User: The target is an Immunity protein 30 domain-containing protein from Tumebacillus.

Target sequence: MGITTEELYLRDFEVAIESMMNLGEESLISDLCLGFDDSAEHDEIMFGLVHAIECLDRVFGQEVALRKLAVSLPTLFPHAKGWAVILNKRILNHAPSLIIYAEVVKNLDPDKKELITSLIREIRDEPSRKFETKGATFIAYM

Starting binder: MRLSSADLRRLLESREALADETRNGRRRSRPTPEERRLRAERRARYGSADAEYPRDEEWRPARR

Computed backbone of the complex, before any changes:
């Protein structure tokens, strides 16, 4: 049984991520962010992308990595807003990251600050209320 | 020019190709056993990036 065209594209995507991670360039986080797509039926490789970005806290340090992510977030709108939500929820669920990220976003230029603050308000106000307190905590720093 | 520009191009081209397949409905109507196995392997390897879990999970490269 041969490899499907779809499988070849999935492998290309994965190989690209691995090569980019090995190079470790300054633009790595912004470049990886360009890989997100809400319309992808293969959420498993998007999970791989999330984990790749998050492990870079150990490479750049948490503050620098979160700043690079925050600056990159506008490139996810509108086609990958769902993944921007996931990335932010996972930050809110890690108290040290929440604190650092809030300080980073507070000091961003007004357009990026408002974009991210607005996104966190949406997360805070979700019907499940799972992020109500954590979202409110973040907003209090703005 | 960055050293990773060819890799970035590969990332974006493969992403767009996968999106085109979804948009056009070109996928086989029923995945083969191999396709099911590969999808299950990726899901097991990467795990869920569930929004309820905290940031800082270790990255799990595709190759084993």

Model: All structures and binding effects here are computed, so they are plausible estimates rather than measurements.

User: Consider changing the binder's leucine 18 to methionine and serine 48 to leucine. Leu18 rests on target Tyr9 and Leu10; Ser48 grazes target Phe47, His51 and Arg90. Does predicted binding rise, fall or hold?

Model: It falls sharply. No reliable bound structure emerges, so neither substitution can be singled out.

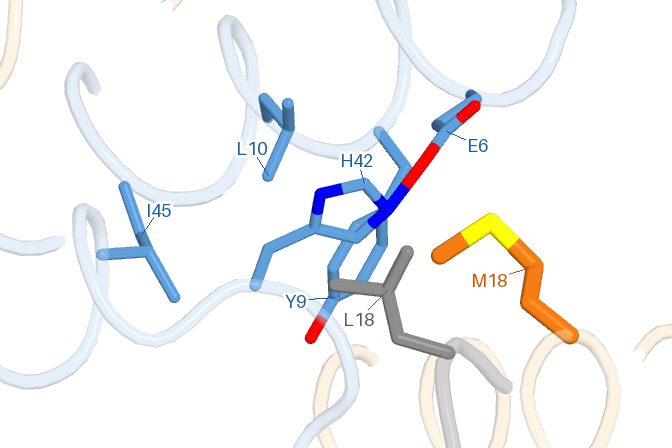
Leucine 18 to methionine near target Tyr9 and Leu10, with the old side chain gray, the new orange and target residues blue. Only one of the repeated predictions is pictured each time, with dashes for its possible hydrogen bonds; the description keeps to bonds found in a majority of the models.

User: Would glutamate 21 to methionine, threonine 22 to alanine and tyrosine 46 to histidine be preferred over the baseline? Glu21 touches target Glu6 and Tyr9, Thr22 meets target Glu41, and Tyr46 hydrogen-bonds to target Glu14 and His51.

Model: No, the baseline is predicted to bind far better. The mutant's placement is uncertain; histidine may be too short to replace tyrosine.

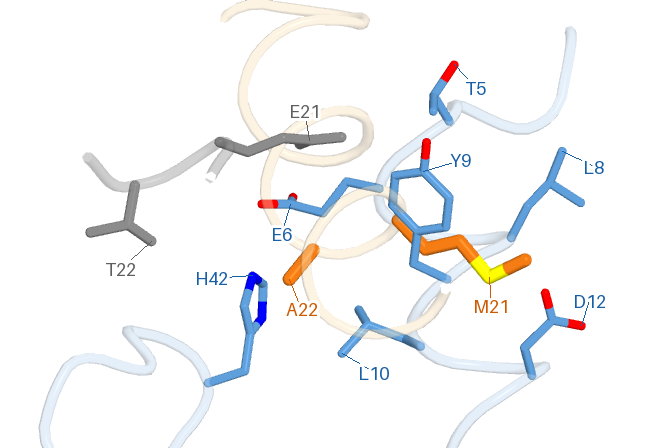
Glutamate 21 to methionine and threonine 22 to alanine, overlaid near target Glu6 and Tyr9.

User: Tell me whether proline 54 to serine and arginine 55 to serine leave binding better or worse. Pro54 touches target Asn93 and His94; Arg55 forms a salt bridge with target Asp57.

Model: Neither; predicted binding is about equal, and the baseline stays. Ser54 makes a backbone hydrogen bond with target Glu54 and Ser55 still touches Asp57, suggesting the bridge is dispensable.

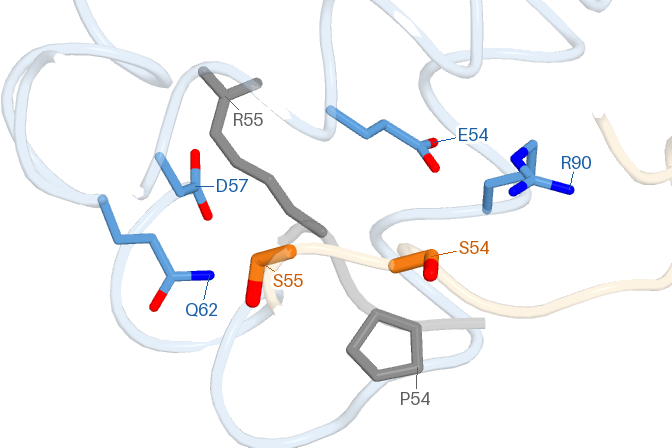
Proline 54 and arginine 55 to serine, overlaid near target Glu54 and Asp57.

User: Do arginine 27 to glutamate, arginine 43 to tyrosine and arginine 45 to glutamate cost affinity? These arginines pair with target Glu41, Asp43 and Glu14, respectively.

Model: Yes, much predicted affinity is lost, with no dependable docking. Removing salt bridges and putting acids opposite acids probably turns attraction into repulsion.

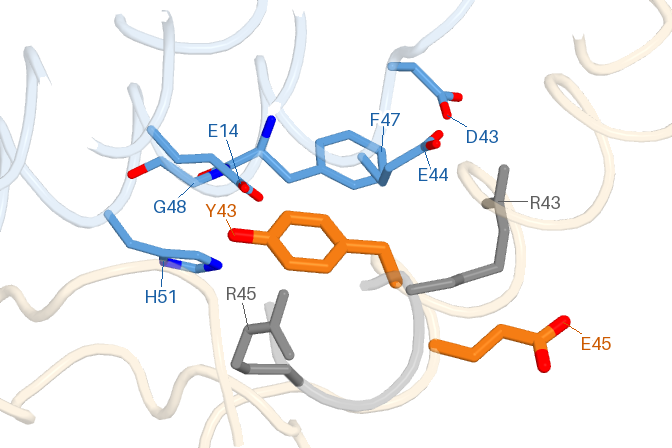
Arginine 43 to tyrosine and arginine 45 to glutamate, overlaid near target Asp43 and Glu14.

User: Describe binding with alanine 49 to isoleucine and alanine 51 to glutamine. Ala49 touches target Phe47, Val50 and His51; Ala51 meets target Lys89 and Asn93.

Model: It is modelled as comparable, so the baseline stands. Ile49 lies against target Phe47 and Ile86, while Gln51 only skims target Arg90 and Asn93. The extra bulk seems merely to trade contacts.

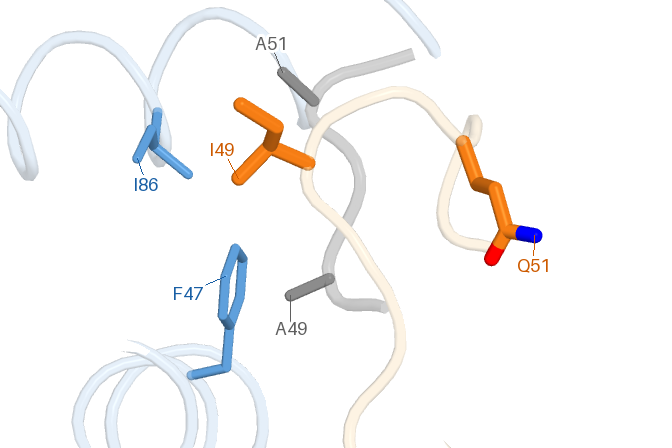
Alanine 49 to isoleucine and alanine 51 to glutamine, overlaid near target Phe47 and Ile86.

User: Do glutamate 57 to arginine and arginine 63 to proline make a better or worse binder? Glu57 grazes target Glu54 and Cys55; Arg63 has no steady partner.

Model: A better one, as predicted, and both enter the baseline. Arg57 rests on target His51, despite target Arg90's like charge nearby, while Pro63 stays unengaged. Removing an acid near Glu54 may help, though neither substitution is isolated.

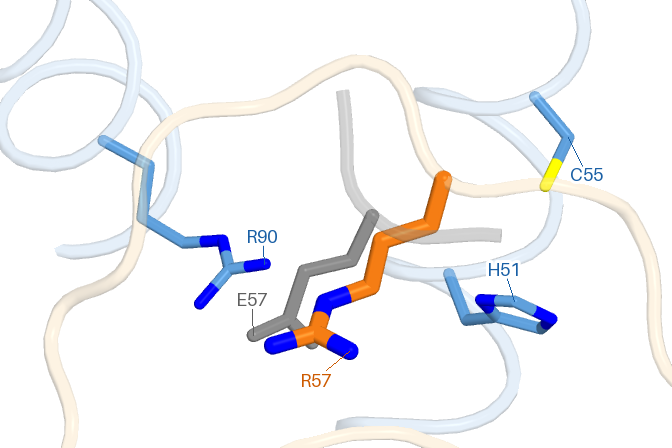
Glutamate 57 to arginine near target His51, Cys55 and Arg90.

User: Consider leucine 8 to isoleucine and alanine 17 to arginine. Leu8 touches target Asp31 and Leu34; Ala17 touches target Tyr9. Is binding raised, lowered or preserved?

Model: Preserved in the prediction, and neither is adopted. Ile8 still meets Asp31 and Arg17 meets Tyr9, which may explain the tolerance.

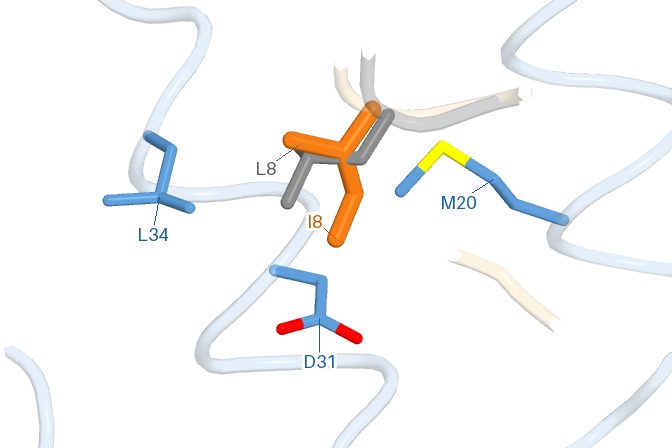
Leucine 8 to isoleucine near target Met20, Asp31 and Leu34.

User: Would arginine 2 to lysine with tyrosine 46 to aspartate be preferred? Arg2 bonds with target Ser27 and Asp31. Tyr46 hydrogen-bonds to target Glu14 and lies against target Phe47, Gly48 and His51.

Model: No, predicted binding strongly favors the baseline, and the mutant finds no convincing position. Aspartate would remove the ring's packing and could repel Glu14, though Lys2 may contribute.

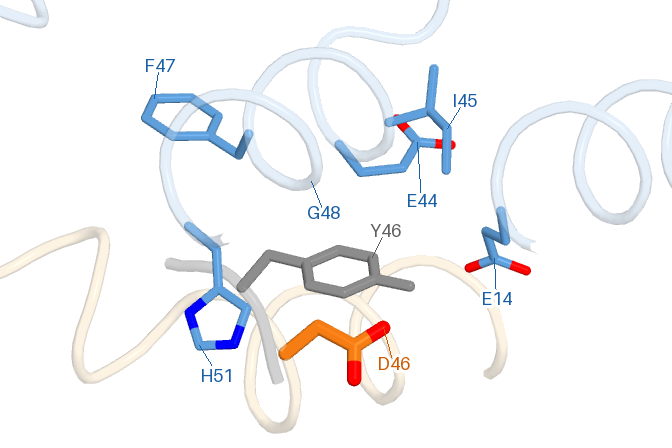
Tyrosine 46 to aspartate, overlaid near target Glu14, Phe47 and His51.

User: Is binding better or worse with leucine 18 to lysine and glutamate 52 to isoleucine? Leu18 contacts target Glu6, Tyr9 and Leu10; Glu52 has a backbone hydrogen bond with target Asn93.

Model: Far worse, by prediction, with no trustworthy complex. Lysine's charge probably suits this nonpolar patch poorly. The methionine mutant also suffers, so leucine's shape may matter, but both carry a second substitution.

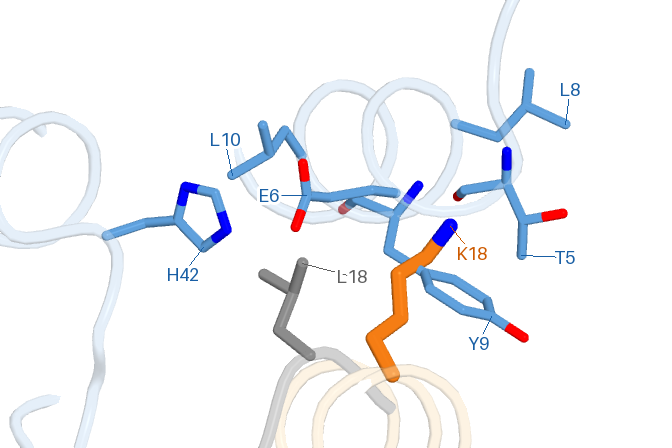
Leucine 18 to lysine, overlaid near target Tyr9 and Leu10.

User: Does leucine 12 to lysine with leucine 38 to arginine lose affinity? Leu12 brushes target Leu34 and Gly35; Leu38 rests on target Glu7.

Model: Yes, the expected loss is large. Arg38 gains a salt bridge with Glu7 but approaches target Arg11, while Lys12 grazes Leu34. Repulsion and lost hydrophobic surface may outweigh the bridge.

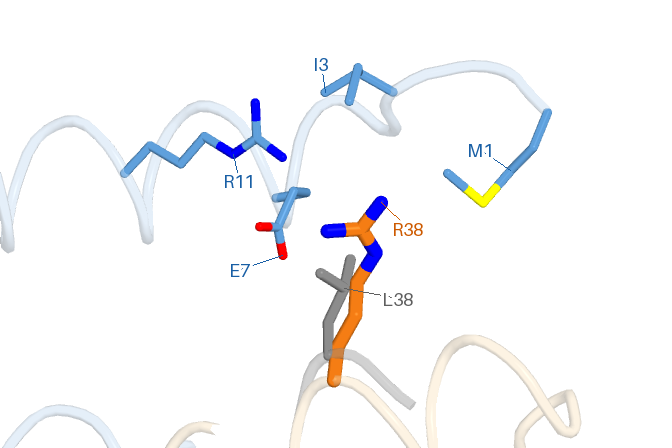
Leucine 38 to arginine near target Glu7 and Arg11.

User: How does glutamate 35 to aspartate with arginine 57 to lysine compare? Glu35 sits near the like-charged target Glu6; Arg57 lies on target His51.

Model: It is predicted to bind more weakly. Asp35 has no stable contact, and Lys57 leaves His51, only brushing target Cys55 and Arg58. Arginine's flat end group may offer packing that charge alone cannot.

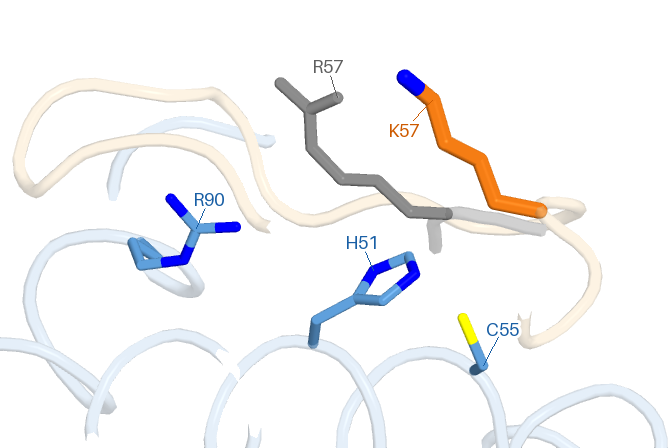
Arginine 57 to lysine near target His51 and Cys55.

User: Assess whether arginine 55 to aspartate and arginine 60 to tyrosine help or hurt. Arg55 touches target Glu54 and pairs with target Asp57; Arg60 has a backbone hydrogen bond with target His51.

Model: They hurt modelled binding greatly. Asp55 shifts to target His94, and Tyr60 disengages. Since serine is tolerated at 55, repulsion from the target's acids seems likelier than the missing bridge alone, although Tyr60 may share responsibility.

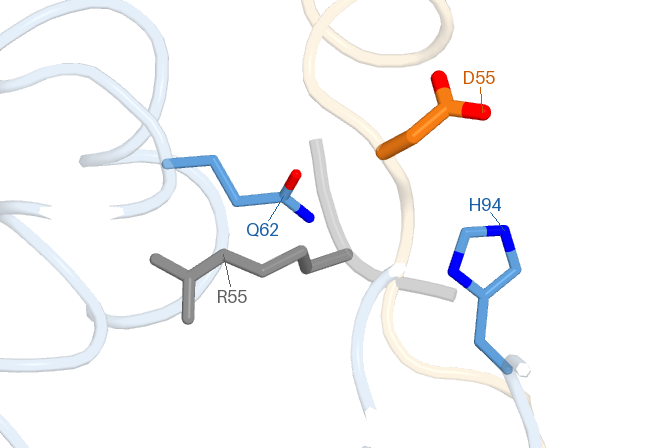
Arginine 55 to aspartate, overlaid near target Gln62 and His94.

User: Consider leucine 8 to glutamate, arginine 15 to phenylalanine and glutamate 52 to glutamine. Leu8 touches target Asp31 and Leu34, Arg15 hydrogen-bonds to the target backbone from Leu34 to Phe36, and Glu52 meets target Asn93. Does binding rise, fall or hold?

Model: Computed binding falls steeply. Phe15 lies against target Phe13, Leu34, Gly35 and Leu49, but its ring cannot donate those hydrogen bonds. Glu8 brings negative charge beside Asp31, and Gln52 still touches Asn93. Lost bonds and repulsion plausibly both matter.

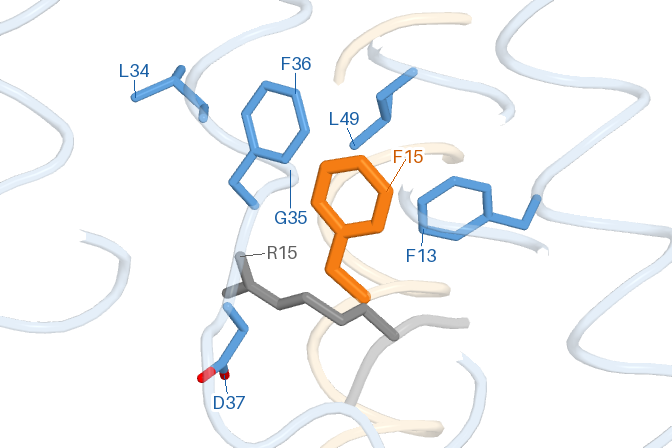
Arginine 15 to phenylalanine near target Phe13, Leu34, Gly35 and Phe36.

User: Would arginine 39 to tyrosine with arginine 42 to methionine be preferred? Arg39 pairs with target Glu44, and Arg42 with target Glu7 and Glu14.

Model: No, the baseline is expected to bind far better. The mutant cannot be placed reliably, probably because this acidic cluster needs positive partners.

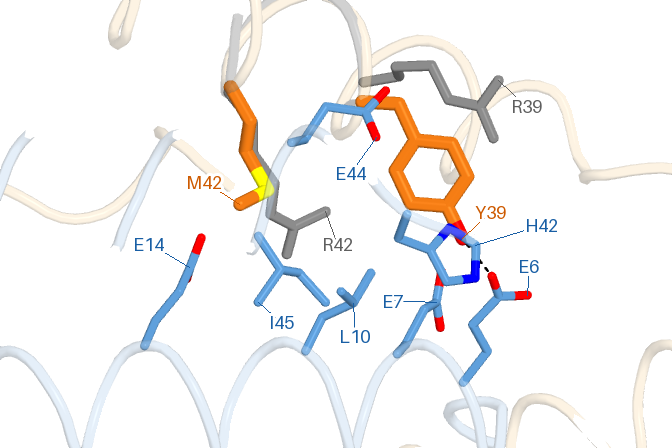
Arginine 39 to tyrosine and arginine 42 to methionine near target Glu7, Glu14 and Glu44.

User: Tell me whether serine 5 to aspartate, alanine 49 to leucine and tryptophan 59 to asparagine leave binding better or worse. Ser5 has no steady partner, Ala49 touches target Phe47, and Trp59 covers a target patch including Ile17, Met21 and His51.

Model: Better, by prediction, and all three join the baseline. Leu49 meets target Lys89 and makes a backbone hydrogen bond with target Arg90, as does binder Ala51. Asp5 and Asn59 lack lasting contacts. The binder's loop may settle more favorably, but the contacts do not explain why losing tryptophan's packing is tolerated.

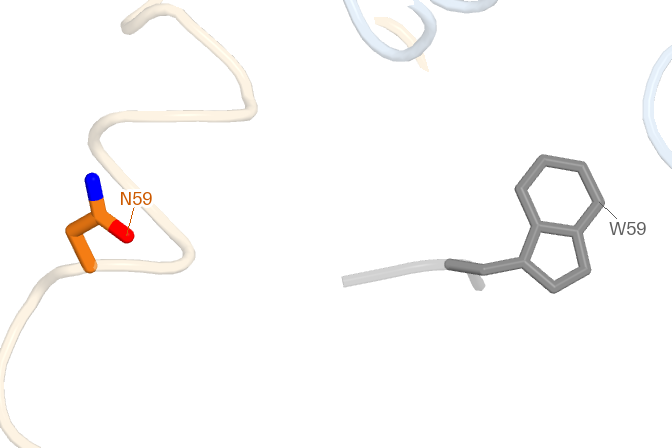
Tryptophan 59 to asparagine, overlaid, with no target residue close enough to draw.

User: Do aspartate 7 to glutamate, leucine 8 to glutamine and aspartate 50 to threonine cost affinity? Asp7 hydrogen-bonds to target Ser19, Leu8 touches target Asp31 and Leu34, and Asp50 pairs with target Lys130.

Model: Yes, predicted affinity drops. Glu7 touches Ser19 without the hydrogen bond, and Thr50 loses the salt bridge. Gln8 bonds to the backbone of Asp31, apparently too little compensation.

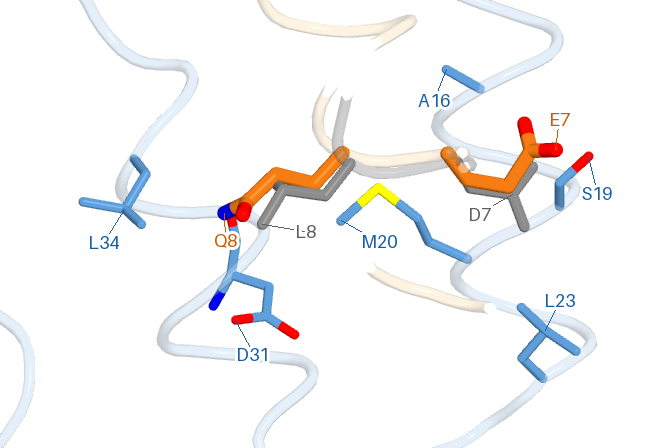
Aspartate 7 to glutamate and leucine 8 to glutamine near target Ser19 and Asp31.

User: Describe binding with arginine 42 to glutamine and tyrosine 53 to glutamine. Arg42 bridges target Glu7 and Glu14; Tyr53 rests on target Glu54, Arg90 and His94.

Model: It is predicted to be far weaker, with no credible bound arrangement. Neutral glutamine cannot form salt bridges, which again suggests Arg42 matters, though losing the ring at 53 may hurt too.

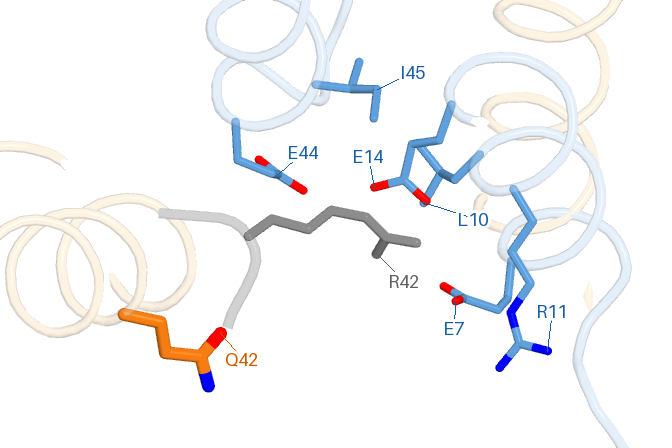
Arginine 42 to glutamine, overlaid near target Glu7 and Glu14.

User: Do arginine 26 to tyrosine, proline 54 to phenylalanine and arginine 60 to tryptophan make a better or worse binder? Only Pro54 has steady contacts, now with target His51, Glu54 and Cys55.

Model: A worse one, as modelled. Phe54 moves to target Lys89, Arg90 and Phe131, while Tyr26 and Trp60 stay unengaged. Binder Ser48 and Leu49 lose their backbone bonds with Arg90, suggesting the ring displaces that loop.

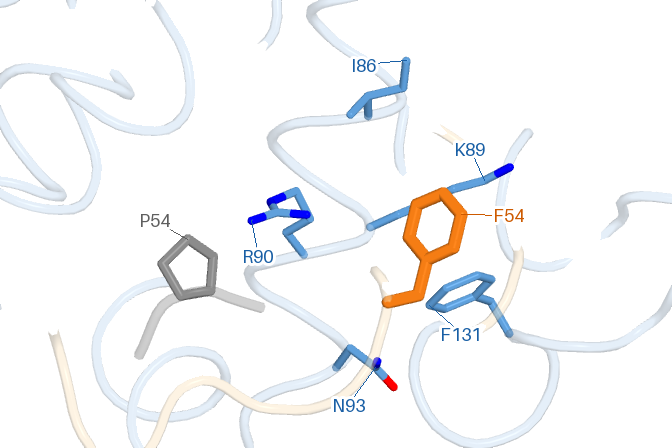
Proline 54 to phenylalanine, overlaid near target Lys89, Arg90 and Phe131.

User: Consider arginine 15 to threonine, tyrosine 46 to lysine and proline 54 to alanine. Arg15 bonds to the target backbone around Gly35, Tyr46 bonds to target Glu14, and both Tyr46 and Pro54 touch target His51. Is binding raised, lowered or preserved?

Model: Greatly lowered in the prediction, leaving the placement unresolved. Threonine lacks arginine's reach and lysine lacks tyrosine's ring, so several anchors probably go together.

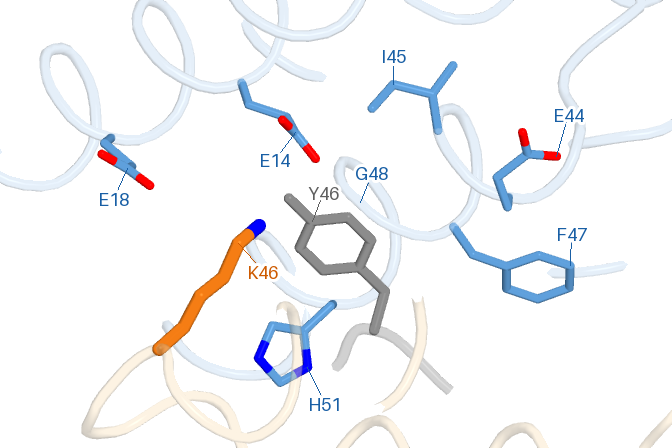
Tyrosine 46 to lysine, overlaid near target Glu14, Phe47 and His51.

User: Which design is best overall, and what does this target want?

Model: The best predicted binder carries serine 5 to aspartate, alanine 49 to leucine, glutamate 57 to arginine, tryptophan 59 to asparagine and arginine 63 to proline. Its interface is confidently modelled.

Final binder: MRLSDADLRRLLESREALADETRNGRRRSRPTPEERRLRAERRARYGSLDAEYPRDRENRPAPR

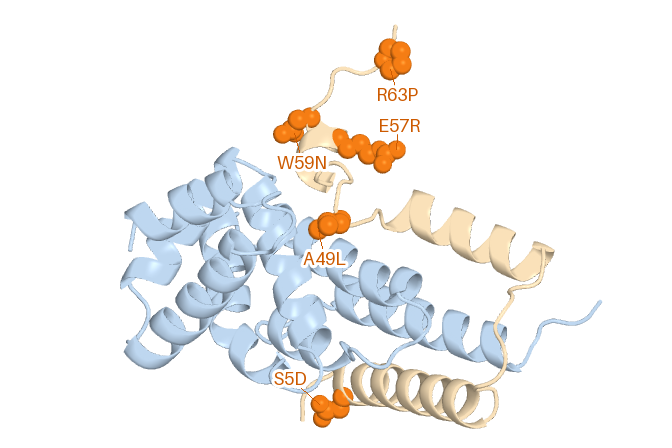
The final complex, with the target pale blue, the binder pale orange and substituted side chains as orange spheres.

The predictions favor arginines at binder positions 39, 42, 43 and 45, facing target Glu7, Glu14, Asp43 and Glu44. Beside them, binder Tyr46 supplies both a ring and a hydrogen bond. On the binder's first helix, they favor nonpolar side chains at 8, 11 and 18, Asp7 bonding to target Ser19, and Arg15 reaching the target backbone. Farther along, they favor a binder loop around Leu49 that bonds to target Arg90, and arginine over lysine at 57.

They disfavor acids at binder positions 8, 45, 46 and 55, neutralizing Arg42, charging the leucines at 12, 18 and 38, and a bulky ring at 54. Because every mutant combines substitutions, each single-position preference remains an inference.